# Shaping a minibinder for the immunity protein Imm6

The target is the immunity protein Imm6 from Alphaproteobacteria, and the sequence used here may be a single domain of it. The binding site is largely helical, with some loop residues.

Target sequence: MTLRAELTALPPREQARRLTSVAASLVAKIEQSEPHAREAEAALAAIRAWGDGGHLTGRYFCDLIYSDDEHGTLRRLSEAAGKASEGAWNALTTTAMYVAWLVYQETGEPMPSDVNEVGEDSLDLLDEQLAKLG

Starting minibinder, 87 residues: MPKLPEDASPERRAAREELRREVERIAAEARRRLEAGEPFDPEQFRRDAARVKRMVLRFPPERNFNYLLYFFRTMRLLRERFARAAA

Here is the predicted structure of the unmutated complex.
């Protein structure tokens, strides 16, 4: 069963709860070569908090990923990552962006056009990324 | 646009160039619509995004999402211009 099929059968908050386990394993992989990866830990904490019923905004998630061109945290770190951690950074960034898409749908915030096009089919990307990591 | 690893195959290099050309084609059409006073076309953007996502699946899964973010970032500036023109 694909991630897309499994997750889209669940309510959005439950999807994020399931993705918390995925994000935690990705952070663990990053921290094998980058101890105390603060930005990765912040993404995990946000996903966990929202999945557990927290009141986070989609804007908050977007700021973790790319607040603007100078300060995009996950985007910059995933672009700069070395081979040991690049796959985990890539998958974590995909996960965070998918959760941002879920959050915007619930909060009624004006959804940015790029977030709007994340969609359920981005889980197909994540599925391939996780399969590569093993 | 994200760099490929130094050991990238010719196939991956061709796929990267193909993606660059497609993003430029999509952006050029959006600029044409904007300059012509035509409204943003959300259905066309969805179709373009779907093609870009399929192209991104052809890249190594270690870095493929940053190519999608490159597309999103490129298009964000254009969509902001459509929003200003509509105001």
């Amino acid at each position: 069963m694909t991630l897309r099929a499994e997750l889209t059968a669940l309510p959005p908050r439950e999807q994020a709860r399931r993705l918390t386990s995925v994000a935690a394993s990705l952070v663990a992989k990053i921290e094998q070569s980058e101890p105390h990866a603060r930005e990765a830990e912040a993404a995990l904490a946000a996903i966990r908090a929202w999945g557990d019923g927290g009141h986070l905004t989609g804007r908050y998630f977007c700021d973790l990923i790319y607040s603007d061109d100078e300060h995009g945290t996950l985007r910059r770190l995933s672009e700069a990552a070395g081979k040991a951690s690049e796959g985990a950074w890539n998958a974590l960034t995909t996960t965070a962006m998918y959760v941002a898409w879920l959050v915007y749908q619930e909060t009624g915030e004006p959804m940015p056009s790029d977030v709007n096009e994340v969609g359920e089919d981005s889980l197909d990307l994540l599925d391939e990324q996780l399969a590569k990591l093993g | 646009m994200p760099k490929l690893p130094e050991d990238a195959s010719p196939e991956r290099r061709a796929a990267r160039e193909e993606l660059r050309r497609e993003v430029e084609r999509i952006a050029a059409e959006a600029r044409r619509r904007l300059e012509a006073g035509e409204p943003f076309d959300p259905e066309q953007f969805r179709r373009d995004a779907a093609r870009v996502k399929r192209m991104v699946l052809r890249f190594p899964p270690e870095r493929n999402f940053n190519y999608l973010l490159y597309f999103f970032r490129t298009m964000r500036l254009l969509r902001e211009r459509f929003a200003r023109a509509a105001a």

The site includes the target's polar N90 and Q129, nonpolar M97 and L125, and acidic D114, E117 and D121. Every structure and binding outcome described here comes from computational prediction, not measurement.

Each variant is made from the incumbent, the best design so far, and compared with it. Edited positions always belong to the binder.

## The binder's connecting loop and its flanking helices

Problem: What follows from R to H at position 46, E to R at 62, N to D at 64 and F to Y at 65? Binder R46 touches target E117, E62 pairs with target K132, N64 hydrogen-bonds to target N90 and Q129, and F65 rests on target T93, T94 and M97.

Solution: Predicted affinity is far lower, and no reliable pose emerges. Reversing the charge beside target K132 may contribute, but the edits cannot be separated.

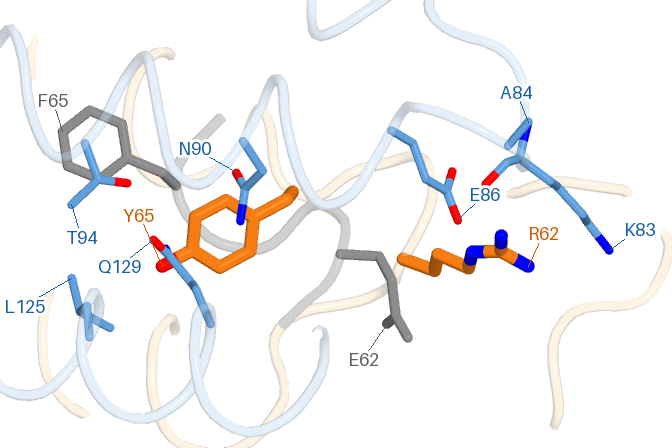
F to Y at 65 and E to R at 62 are overlaid on the incumbent's pose, with old side chains gray, new ones orange, and target residues, including E86, N90 and T94, blue. Throughout, dashed lines are the polar contacts of just the one model drawn; only those that persist from model to model count as bonds in the text.

Problem: How do D to E at position 7, R to Y at 46, L to M at 57 and R to H at 79 fare? The original residues meet target K83, E117, L125 and S113, respectively.

Solution: The variant ranks far lower. Its placement is uncertain, so contacts cannot explain the drop.

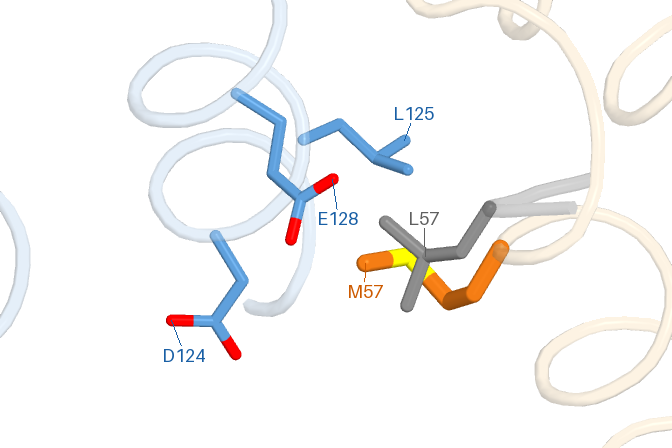
L to M at 57 appears with target D124, L125 and E128.

Problem: Binder L57 leans on target L125, while N66 hydrogen-bonds to target S78 and touches target E79. What do L to D at position 57 and N to H at 66 do?

Solution: They are expected to hurt greatly, leaving no dependable pose. Aspartate probably suits a leucine neighbor poorly, and histidine may not reproduce the asparagine's hydrogen bond.

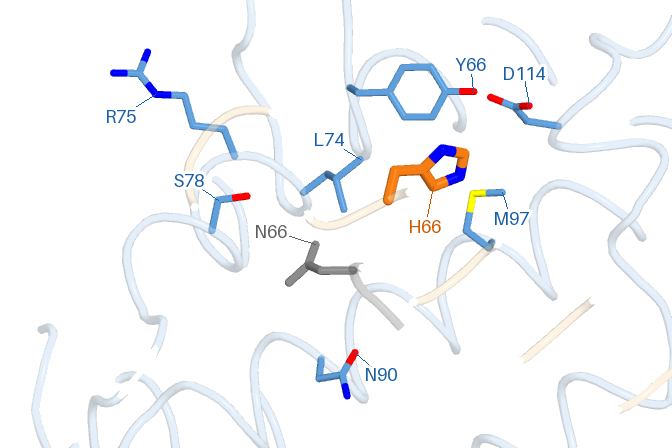
N to H at 66 is shown among target R75, S78 and N90.

Problem: What about F to Y at position 72 with R to A at 79? Binder F72 lies against target D114 and E117, and R79 against target S113.

Solution: The predicted effect is strongly negative, with no convincing complex. The added hydroxyl might crowd the site, or alanine might be too short to reach target S113.

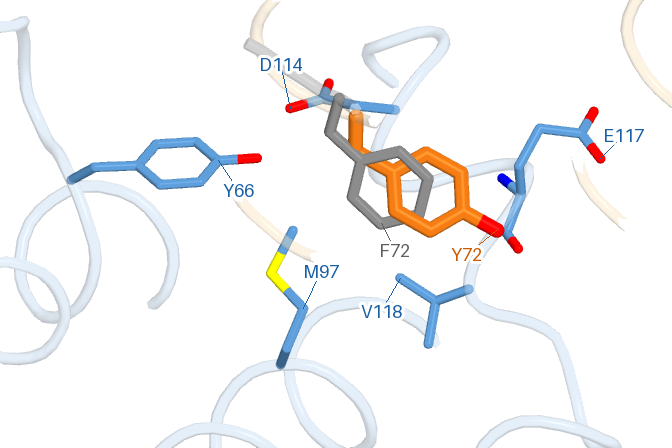
F to Y at 72 is overlaid on the incumbent's pose near target M97, D114 and E117.

Problem: What happens with only R to Y at position 46 and R to H at 79, where the arginines touch target E117 and S113, respectively?

Solution: Predicted affinity is much lower and the pose is unresolved. This pair therefore does harm even without the earlier edits at 7 and 57, though either member could be responsible.

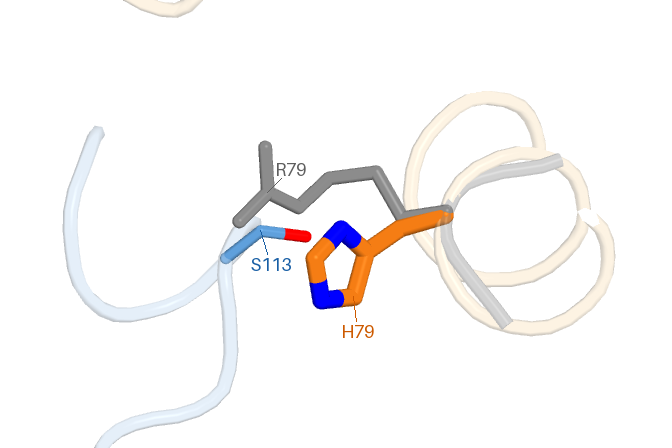
R to H at 79 is overlaid on the incumbent's pose beside target S113.

Problem: Binder R63 forms a salt bridge with target E86 and hydrogen-bonds to the target backbone at S78, E79 and A81, while N64 links target N90 and Q129. How do R to Q at position 63 and N to K at 64 compare?

Solution: This variant ranks far lower and cannot be placed reliably. Glutamine lacks the charge for a salt bridge, and lysine probably fits the short amide's site badly.

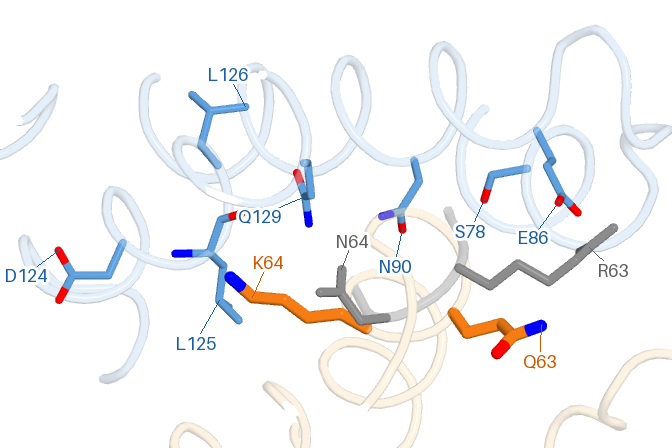
R to Q at 63 and N to K at 64 are overlaid on the incumbent's pose near target E86, N90 and Q129.

Problem: What is the effect of E to D at position 62 and N to D at 64? Binder E62 touches target E86, G87 and K132, and N64 bonds to target N90 and Q129.

Solution: The pair is expected to hurt badly, and the binding geometry becomes unclear. Binder D62 may fall short of target K132, while D64 lacks a side-chain hydrogen-bond donor that may be needed.

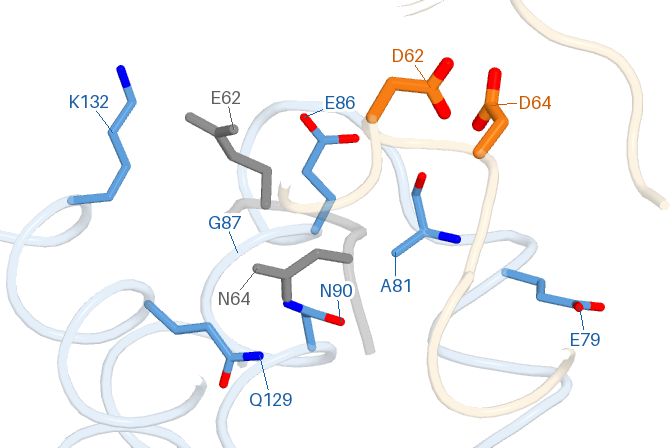
E to D at 62 and N to D at 64 are overlaid on the incumbent's pose near target N90, Q129 and K132.

## The rim and the surface around target N90

Problem: Binder K3, A14, R32 and L77 have no lasting contact with the target. What comes of K to P at position 3, A to R at 14, R to A at 32 and L to E at 77?

Solution: The variant ranks higher and becomes the incumbent, carrying all four edits forward. Binder P3 now rests on target E79, R14 and A32 stay out of contact, and E77 sits near the like-charged target D68. Proline may steady the N-terminal loop, but no edit can be credited alone.

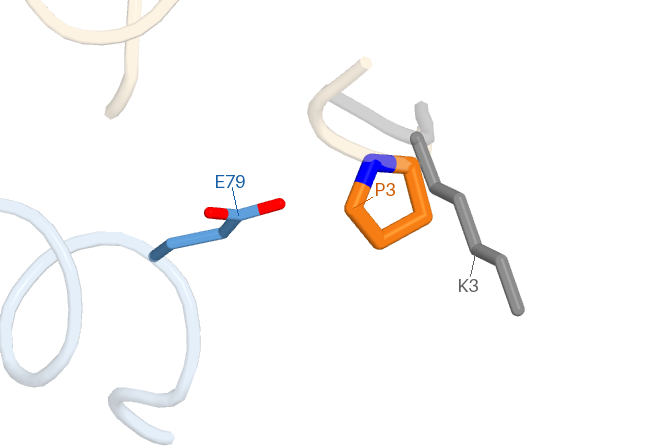
K to P at 3 is shown with target E79.

Problem: How does the design respond to R to Q at position 46 and N to G at 64? Binder R46 contacts target E117, and N64 bonds to target N90 and Q129.

Solution: Predicted affinity is far lower, without a trustworthy pose. Glycine removes the hydrogen-bonding side chain and may loosen the start of the binder's third helix.

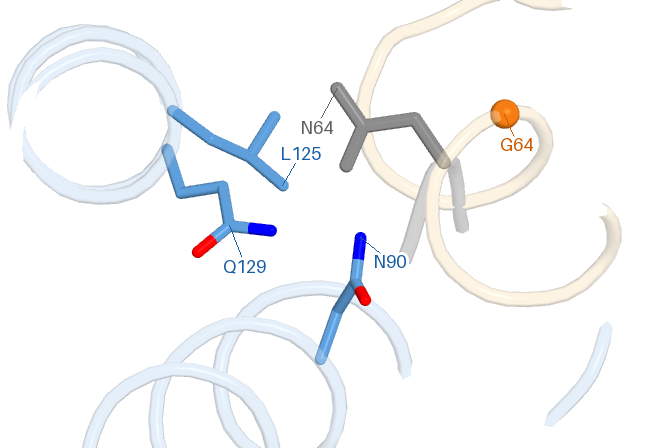
N to G at 64 appears with target N90, L125 and Q129.

Problem: Binder E62 pairs with target K132, and F65 covers target T93, T94, M97 and L125. What do E to K at position 62 and F to L at 65 bring?

Solution: The predicted effect is strongly negative. The binder shifts, with K62 hydrogen-bonding to the backbone of target A81 and L65 touching target R75 and M97. Binder F45 and R46 also lose contacts. The lost salt bridge and poorer filling of the ring's site are plausible causes.

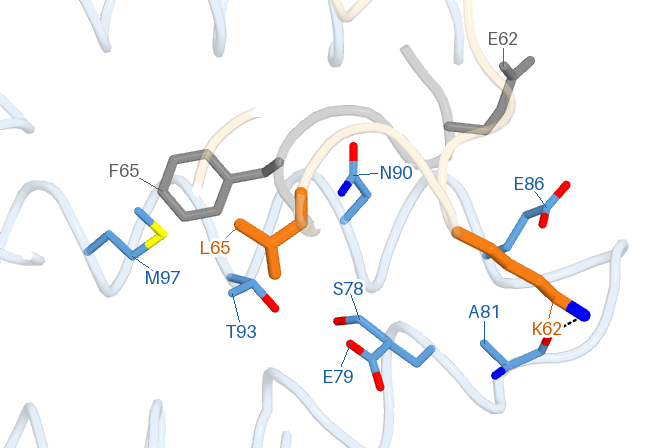
F to L at 65 and E to K at 62 are shown with target A81, E86, T93 and M97.

## The surface around target Y66 and D114

Problem: What results from E to D at position 62, R to N at 63, F to R at 72 and R to I at 76? Binder E62, R63 and R76 form salt bridges with target K132, E86 and D114, respectively, and F72 touches target M97, D114 and E117.

Solution: The variant ranks much lower, with no settled pose. Disturbing several charge pairs at once is a likely cost.

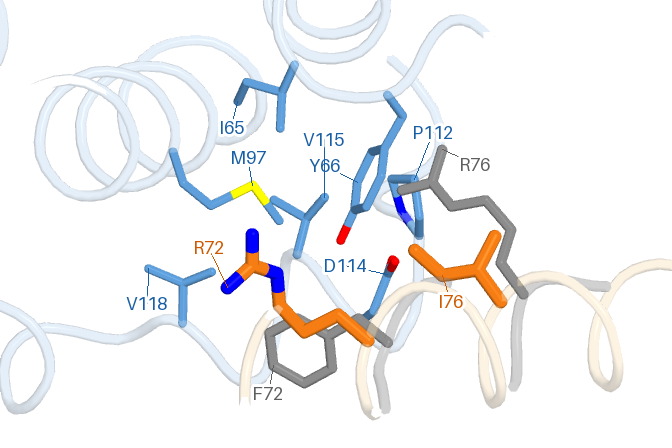
F to R at 72 and R to I at 76 are overlaid on the incumbent's pose near target Y66, M97 and D114.

Problem: Binder D7 pairs with target K83, and F45 lies over target S113, D114 and E117. How do D to M at position 7 and F to Y at 45 fare?

Solution: They are expected to hurt severely, and the complex is uncertain. Methionine cannot keep the salt bridge, and the tyrosine hydroxyl may lack room.

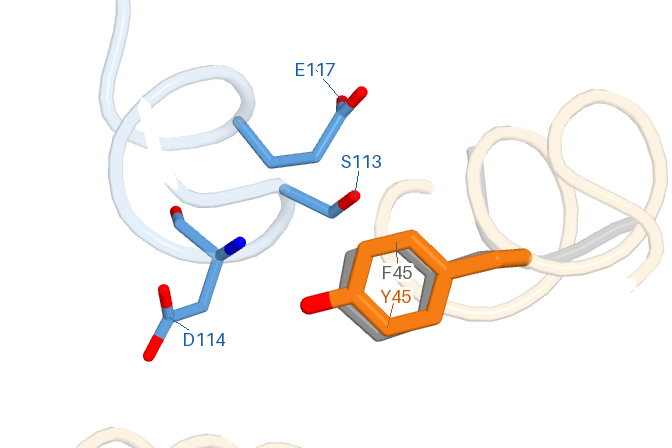
F to Y at 45 is overlaid on the incumbent's pose beside target S113, D114 and E117.

Problem: What follows from L to H at position 69 and F to L at 72? Binder L69 sits against target I65, Y66 and R75, and F72 against target M97, D114 and E117.

Solution: Predicted affinity is lower. Binder H69 no longer reaches target I65, and L72 misses target M97. These nonpolar losses, with others at binder F45 and R46, may outweigh gains such as a salt bridge from binder R79 to target E117.

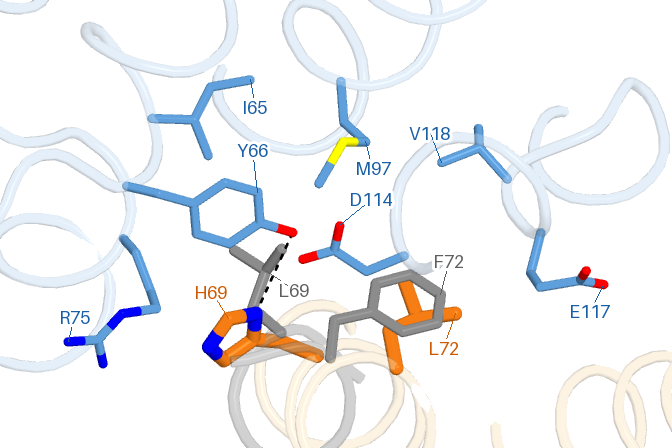
F to L at 72 and L to H at 69 appear with target I65, Y66, M97 and D114.

Problem: Binder A30 makes no regular target contact, while R79 touches target S113 and pairs with target D114. What do A to T at position 30 and R to E at 79 do?

Solution: The variant ranks far higher, and both edits enter the incumbent. Binder E79 hydrogen-bonds to the side chain and backbone of target S113, despite the nearby negative charge of target D114. Binder K53 also gains a salt bridge to target E117. Since T30 stays out of contact, the bonds to S113 are the likelier explanation, though neither edit is tested alone.

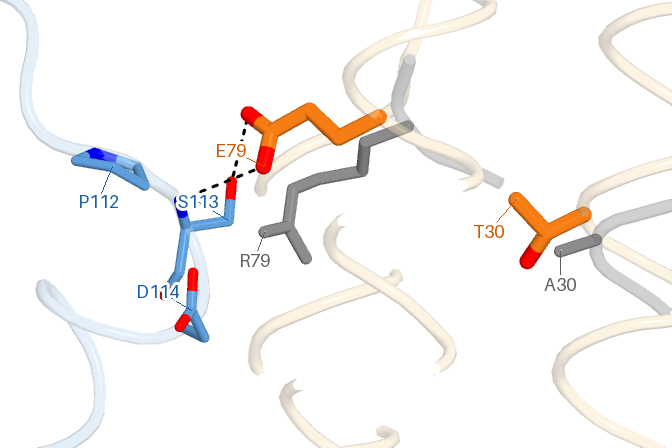
R to E at 79 and A to T at 30 are shown with target P112, S113 and D114.

## Along the binder's third helix and nearby loops

Problem: What about E to H at position 62 with N to F at 66? Binder E62 pairs with target K132, and N66 hydrogen-bonds to target S78 and, through its backbone, target N90.

Solution: The predicted effect is strongly negative, and no clear pose is found. Histidine gives up the negative charge, and phenylalanine may be too bulky for this polar spot.

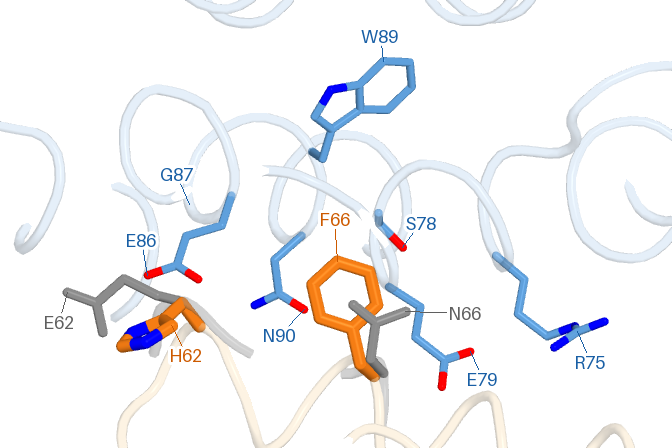
N to F at 66 and E to H at 62 are overlaid on the incumbent's pose near target S78, E86 and N90.

Problem: Binder R12 has no consistent target partner, and F72 touches target M97, D114 and E117. How do R to E at position 12 and F to Q at 72 compare?

Solution: They are expected to help, and both pass into the incumbent. Binder Q72 hydrogen-bonds to target D114 and touches target V118, while E12 stays clear. Elsewhere, binder D7 regains its salt bridge to target K83 and K53 loses its bridge to target E117. A neutral donor may suit this acidic patch better than a ring, although E12 could also contribute.

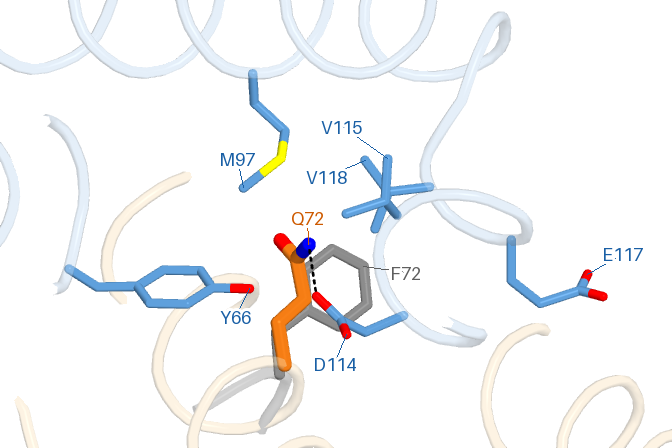
F to Q at 72 appears among target M97, D114, E117 and V118.

Problem: What comes of F to Y at position 40 and Q to E at 72? Binder F40 touches target S113, and Q72 bonds to target D114 and contacts target V118.

Solution: Predicted affinity is far lower, with no credible pose. Charged glutamate cannot donate the amide's hydrogen bond and probably repels target D114, though the tyrosine may share the blame.

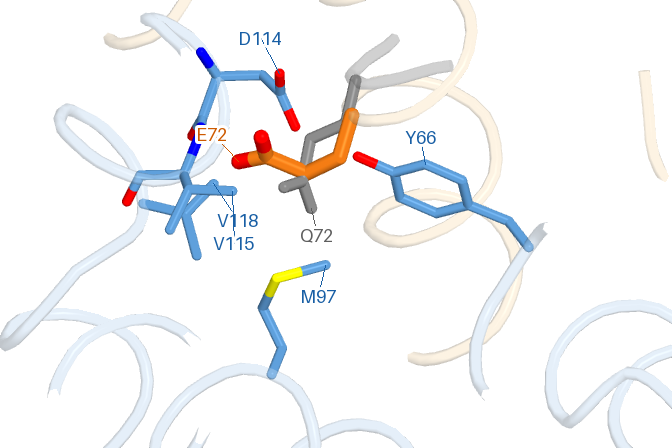
Q to E at 72 is overlaid on the incumbent's pose near target M97, D114 and V118.

## The whole interface

The best design ranks far higher than the start. It carries K to P at position 3, R to E at 12, A to R at 14, A to T at 30, R to A at 32, F to Q at 72, L to E at 77 and R to E at 79.

Final sequence: MPPLPEDASPEERRAREELRREVERIAAETRARLEAGEPFDPEQFRRDAARVKRMVLRFPPERNFNYLLYFQRTMRELEERFARAAA

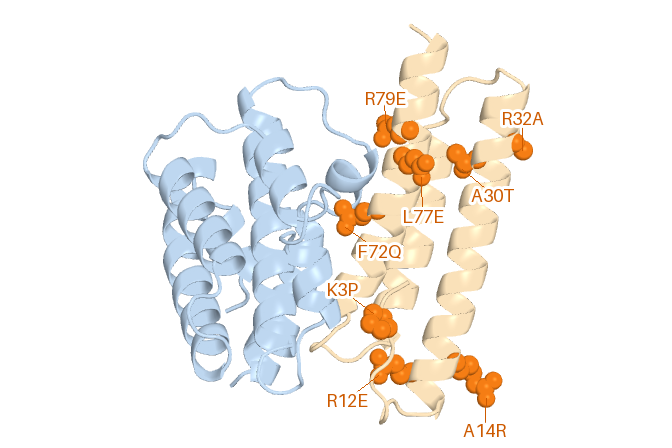
The final complex shows the target in pale blue and the binder in pale orange, with side chains that differ from the start as orange spheres.

Because every variant combines edits, the preferences at single positions are inferences. Around target N90, the predictions favor keeping the starting chemistry: binder E62 for target K132, R63 for target E86, the short amide of N64 for target N90 and Q129, and that of N66 for target S78. They also favor nonpolar side chains at binder F65, over target T93, T94 and M97, and at L69, against target I65 and Y66.

Along the acidic stretch, the predictions favor retaining binder F45, R46, K53 and R76, with a neutral hydrogen-bond donor at 72 for target D114 and a glutamate at 79 to accept hydrogen bonds from target S113. They argue against shortening or reversing the acid at binder position 62, replacing N64 or N66, putting a charge at 72, or adding hydroxyls to the interface phenylalanines.